# A minibinder against a DUF2299 domain-containing protein

The target was a DUF2299 domain-containing protein from Thermoprotei.

Target sequence: MSIINVKYSYDELRRFIEEKIRSLRNELEFYESLLKMLERFGRVPERGEDRKFKEEVLALKDDEGNIVMTVTITPSRIKVVPLIKIDAEHELIKSYLTRFLDEKKSSSISRVSKYDIKLANGYVSEILIEGNFNEYFIIELEAALTYIINTISRS

Starting binder sequence: MTLEEQAREIVEEIRDRLRELREEKGEVTDREIVKVITDLYPDLIEKGADEYKAALVGILNVVVSGKKSEEENYEAAIEALDEILG

All structures were computed, and every change in binding described here is a prediction rather than a measurement.

## The binder's second helix and its flanking loops

The first mutant, Glu46Ile, came out behind the starting design in the prediction. The swap replaced a negatively charged side chain with a branched hydrophobic one in the loop after the binder's second helix. Neither the starting design nor the mutant could be placed reliably on the target, so no contacts explained the difference. The starting design remained the running best.

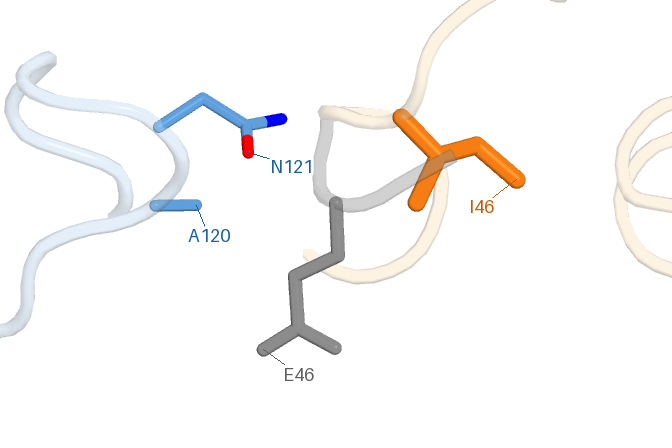
Glu46Ile near target Ala120 and Asn121, with the old side chain in gray, the new one in orange and the target's residues in blue. Here and below, any dashes link polar atoms that lie close in one sampled model; the text follows the consensus of the predictions, so the two can differ.

Tyr41Met, in the second helix, also fell behind in the prediction. Methionine is flexible and hydrophobic, and it lacks both the flat ring and the hydrogen-bonding hydroxyl of tyrosine. The binder's position was uncertain with either residue, so the loss could not be tied to a particular interaction.

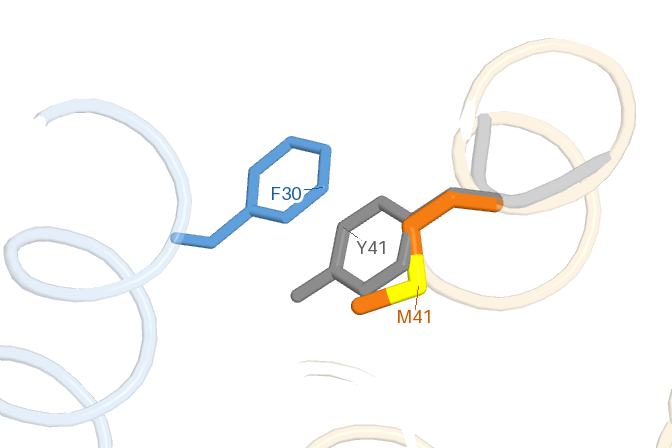
Tyr41Met near target Phe30, with the old binder superimposed on the new pose.

With Glu46Val, the prediction put the mutant behind the running best. Valine is a smaller relative of isoleucine, and it too left the binder without a dependable placement. Both swaps at this position traded a charge for a β-branched hydrocarbon, which may suit this loop poorly, although no contacts were available to support that reading.

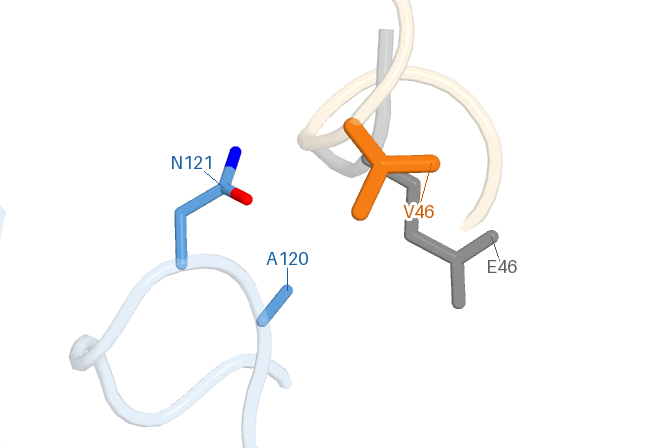
Glu46Val, shown with target Ala120 and Asn121.

Glu27Val came out about level with the running best in the prediction. This position lies in the loop before the second helix. The glutamate had no trustworthy placement against the target, and the valine made no consistent contact with it. Removing this charge appeared to matter little, and the swap was not kept.

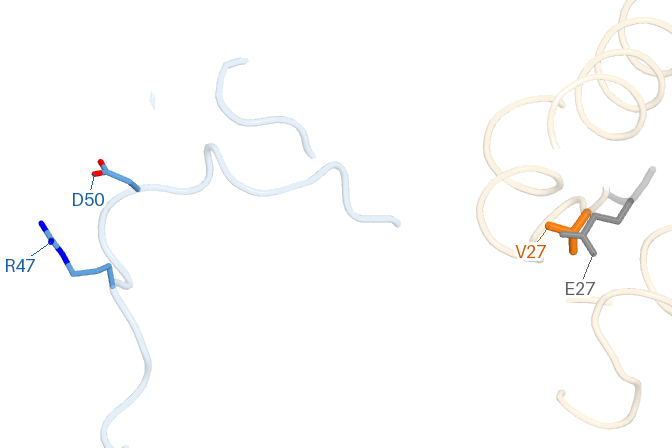
Glu27Val, shown with target Arg47 and Asp50.

The Tyr41Arg mutant finished behind in the prediction. Arginine put a long, positively charged side chain in place of the aromatic ring, and the binding mode stayed unresolved. Since a neutral and a charged replacement had both lost ground, tyrosine plausibly supplied something that neither flexible chain could.

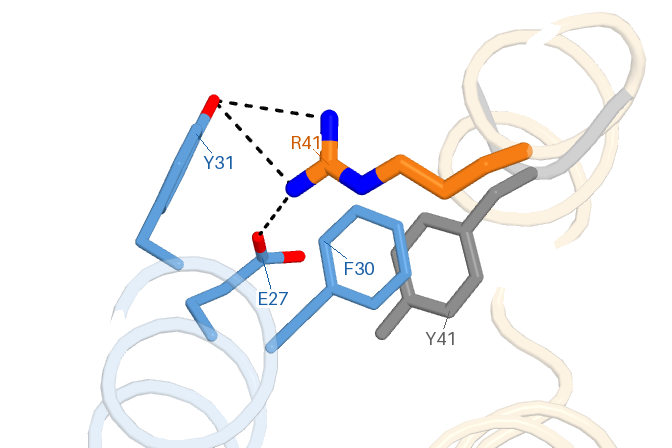
Tyr41Arg near target Glu27, Phe30 and Tyr31, with the old binder superimposed on the new pose.

Asp39Glu, another swap in the second helix, left the design behind the running best in the prediction. It preserved the negative charge and lengthened the side chain by one methylene group. With no reliable complex before or after, the cost of so conservative a change went unexplained.

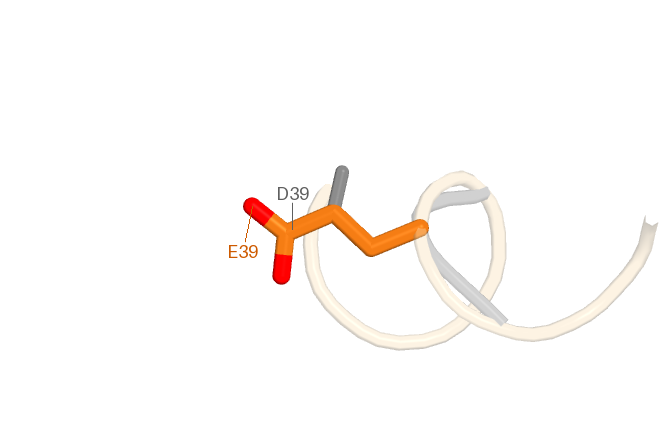
Asp39Glu, with the old binder superimposed on the new pose and no target residue near enough to draw.

The prediction placed Asp39Ile behind as well. This swap removed the charge altogether and added hydrophobic bulk, and the binder again found no well-defined position. Aspartate thus outperformed both a longer acid and a nonpolar residue, suggesting that its short reach might matter along with its charge.

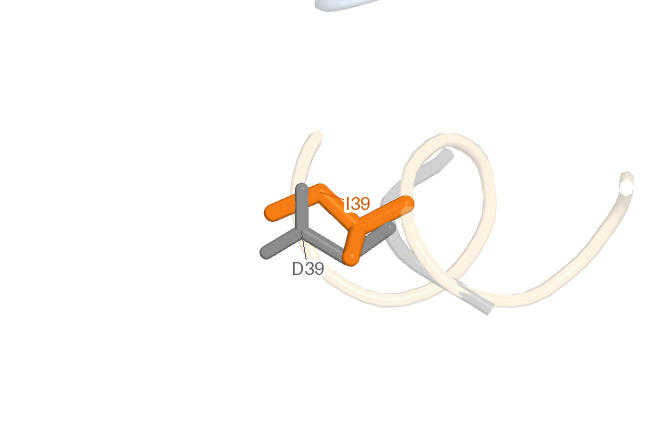
Asp39Ile, with the old binder superimposed on the new pose and no target residue within drawing range.

For Arg31Glu, the predicted result was essentially a tie with the running best. The swap reversed a charge near the start of the second helix, but the complex was uncertain with either sign. Nothing pointed to a charge preference there, and Arg31 was retained.

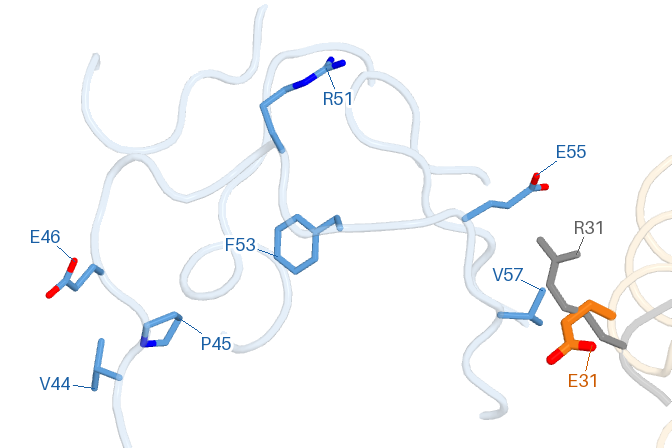
Arg31Glu among target residues including Glu46, Arg51, Phe53, Glu55 and Val57.

Pro42Glu came out behind in the prediction. Glutamate is generally more comfortable in a helix than proline, which restricts the backbone and lacks an amide hydrogen, yet that brought no advantage in the second helix. Proline's shape or nonpolar ring may have been useful, but neither version docked clearly enough to tell.

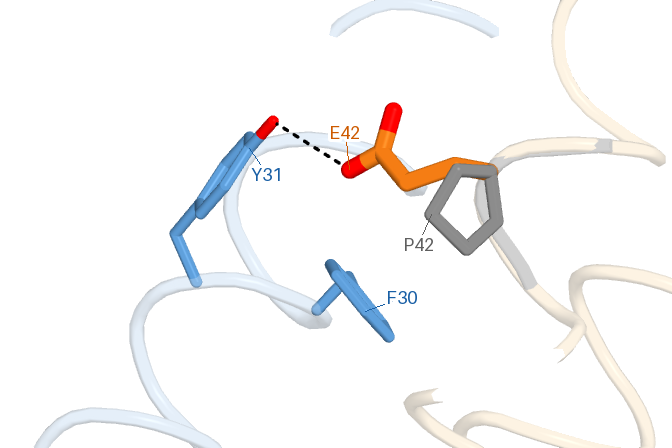
Pro42Glu near target Phe30 and Tyr31, with the old binder superimposed on the new pose.

Glu32Asp neither gained nor lost appreciably in the prediction. It shortened an acidic side chain early in the second helix. The glutamate's relation to the target had been undefined, and the aspartate formed no lasting contact. The starting design was still the running best.

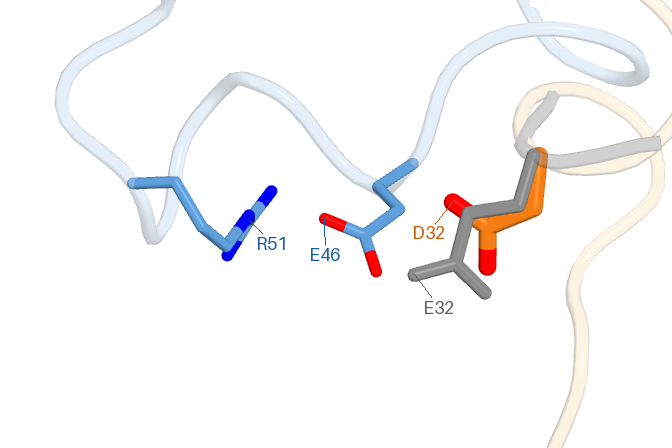
Glu32Asp, shown with target Glu46 and Arg51.

## The third helix and the end of the second

Val64Ile, in the binder's third helix, trailed the running best in the prediction. Isoleucine kept the branched hydrophobic character of valine and added one carbon. The extra bulk may have been unwelcome, but both complexes were too uncertain to show a clash.

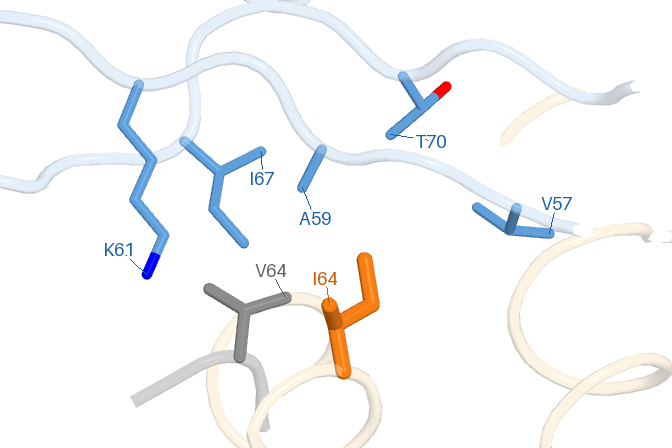
Val64Ile, shown with target Val57, Ala59, Lys61, Ile67 and Thr70.

Ile45Trp came out far ahead in the prediction and became the running best. With isoleucine at this position, at the end of the second helix, the binder had lacked a reliable pose. Tryptophan gave it one, settling against target Ile84, Lys85, Tyr123 and Ser125, while its backbone formed a hydrogen bond to target Asn121.

These target residues come from two segments that are far apart in sequence, and the broad indole ring was able to span them. Such a ring can cover hydrophobic and aromatic side chains as well as the hydrocarbon stem of a lysine, and it tolerates polar neighbours. It probably served as an anchor that the smaller isoleucine could not provide. In this pose, binder Tyr41, Thr38 and Leu60 also lay against the target.

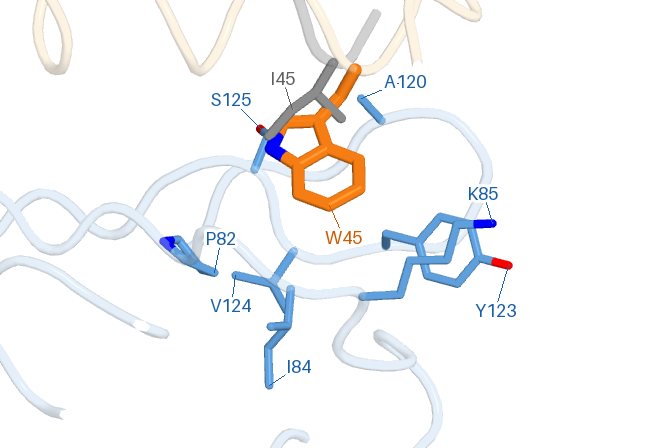
Ile45Trp, shown with target Pro82, Ile84, Lys85, Ala120, Tyr123, Val124 and Ser125.

Leu60Phe, made on the new running best, fell far behind in the prediction. Leu60, in the third helix, had rested against target Ile67 and Leu83 in a small cluster of aliphatic side chains. With phenylalanine, the binder could no longer be positioned reliably, even though Trp45 was still present. The larger, rigid ring probably did not fit the space that leucine had filled and kept the two surfaces from closing. Leu60 was retained.

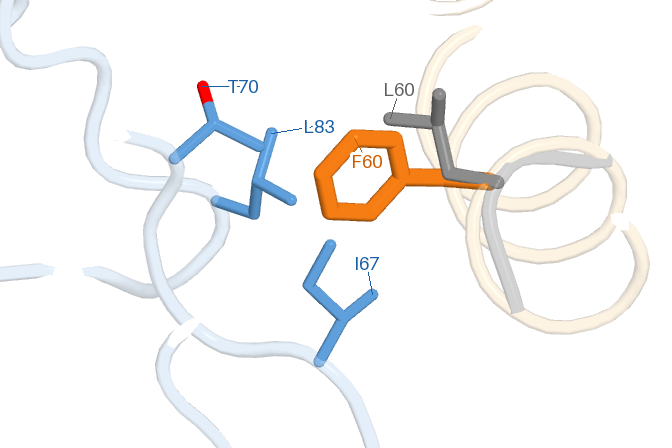
Leu60Phe near target Ile67, Thr70 and Leu83, with the mutant superimposed on the earlier design's pose.

## Along the target-facing side of the second helix

Thr38Ser moved ahead in the prediction and, together with Trp45, formed the next running best. Threonine had made packing contacts with target Thr70 and Val81. Serine, which keeps the hydroxyl but lacks the methyl group, gave up that packing and formed a hydrogen bond to Thr70.

Contacts also appeared on either side of the swap: binder Val34 reached target Thr70, and binder Trp45 added target Ala120 to its partners. Removing the methyl may have freed the hydroxyl to turn toward Thr70 and let the helix sit more snugly on the target's strands. On that reading, a smaller side chain improved the fit well beyond its own position.

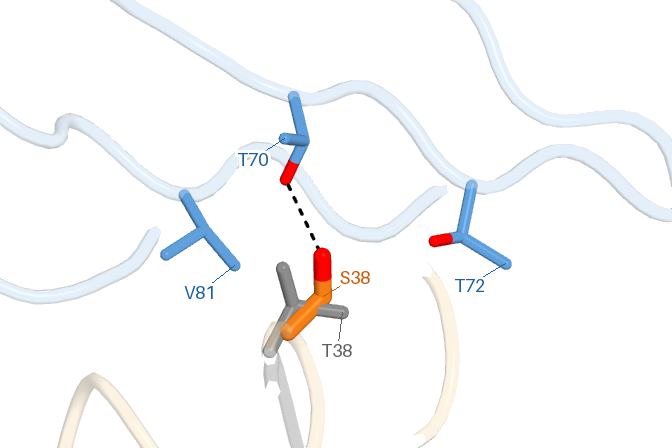
Thr38Ser, shown with target Thr70, Thr72 and Val81.

Tyr41Ile put the design behind the running best in the prediction. Tyrosine had lain against target Val81 and Leu83 and had made a hydrogen bond to the Leu83 backbone. Isoleucine kept only the packing against Leu83. Elsewhere, binder Trp45 lost its contact with target Ala120, and binder Asn61 no longer packed against target Ile67.

Hydrophobicity alone therefore seemed insufficient here. Tyrosine offers a ring that covers two nonpolar residues and a hydroxyl that can reach the target's backbone. Methionine and arginine also lack that combination, which was consistent with their earlier losses, although those were tested before the binder had a settled pose. Tyr41 stayed.

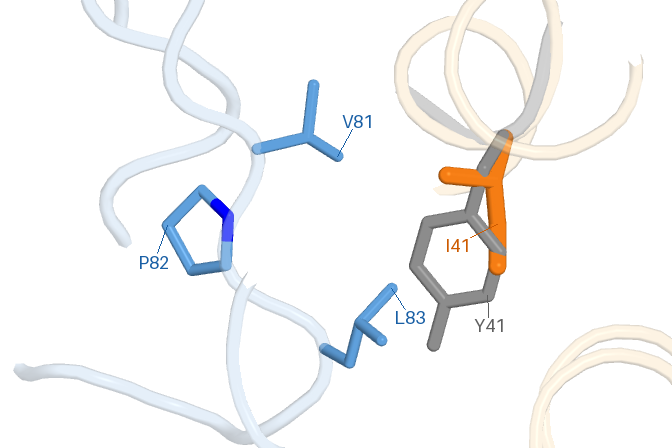
Tyr41Ile, shown with target Val81, Pro82 and Leu83.

With Trp45Phe, the mutant came out far behind in the prediction. Phenylalanine preserved the contacts with target Ala120 and Ser125, and the hydrogen bond from its own backbone to target Asn121. It lost those with Ile84, Lys85 and Tyr123, and binder Asn61 ceased to pack against target Ile67. An aromatic ring and the backbone hydrogen bond were evidently not enough. Since isoleucine had also fared far worse than tryptophan, the likely requirement was the full extent of the two fused rings.

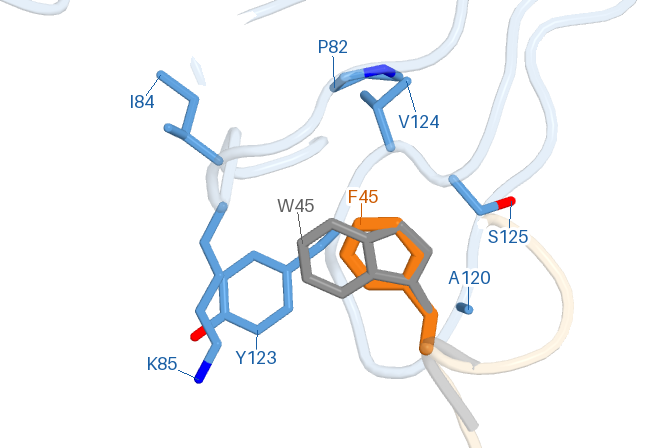
Trp45Phe, shown with target Pro82, Ile84, Lys85, Ala120, Tyr123, Val124 and Ser125.

## The assembled interface

The best design overall carried two swaps, Ile45Trp and Thr38Ser. It came out far ahead of the starting design in the prediction, and its modelled interface was well defined.

Final binder sequence: MTLEEQAREIVEEIRDRLRELREEKGEVTDREIVKVISDLYPDLWEKGADEYKAALVGILNVVVSGKKSEEENYEAAIEALDEILG

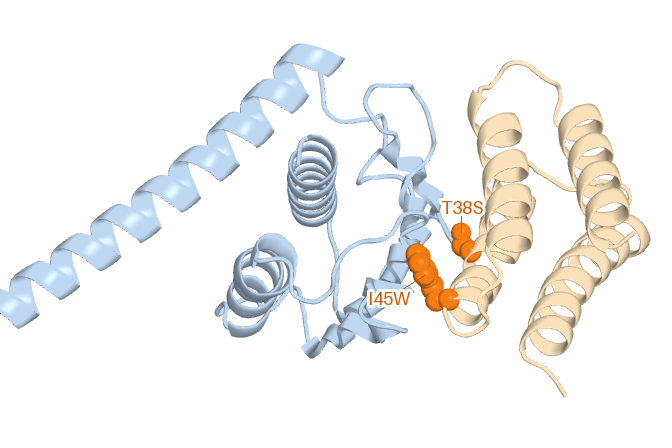
The whole final complex, with the target in pale blue, the binder in pale orange and the side chains that differ from the start as orange spheres.

The predictions favored a binder that laid its second helix across the target's strands, anchored at one end by a large aromatic residue. Tryptophan at binder position 45 filled that role, against target Ile84, Lys85, Ala120, Tyr123 and Ser125. Position 41 favored tyrosine, to cover target Val81 and Leu83 and hydrogen-bond to the Leu83 backbone. Position 38 favored the small, polar serine opposite target Thr70. On the third helix, position 60 favored leucine over a bulkier ring against target Ile67 and Leu83.

Other residues completed the modelled interface. Binder Val34 touched target Val57 and Thr70, Lys35 lay against target Glu55, and Asp39 formed a salt bridge with target Lys79. Binder Pro42 met target Val81 and Glu126, and Glu46 rested on target Ala120. Binder Asn61 packed against target Ile67 and hydrogen-bonded to its backbone. Binder Val64 contacted target Ala59, Lys61 and Ile67, with its own backbone hydrogen-bonded to Lys61.

The predictions argued most strongly against a smaller side chain at position 45 or phenylalanine at 60, and also against replacing Tyr41 or keeping the extra methyl at 38. The swaps tried at 39, 42, 46 and 64 were disfavored too, though that evidence was weaker because it came from designs without a reliable pose. Overall, the predictions favored side chains sized to each patch of the target: broad at the anchor, aliphatic beside Ile67, and small and polar over Thr70.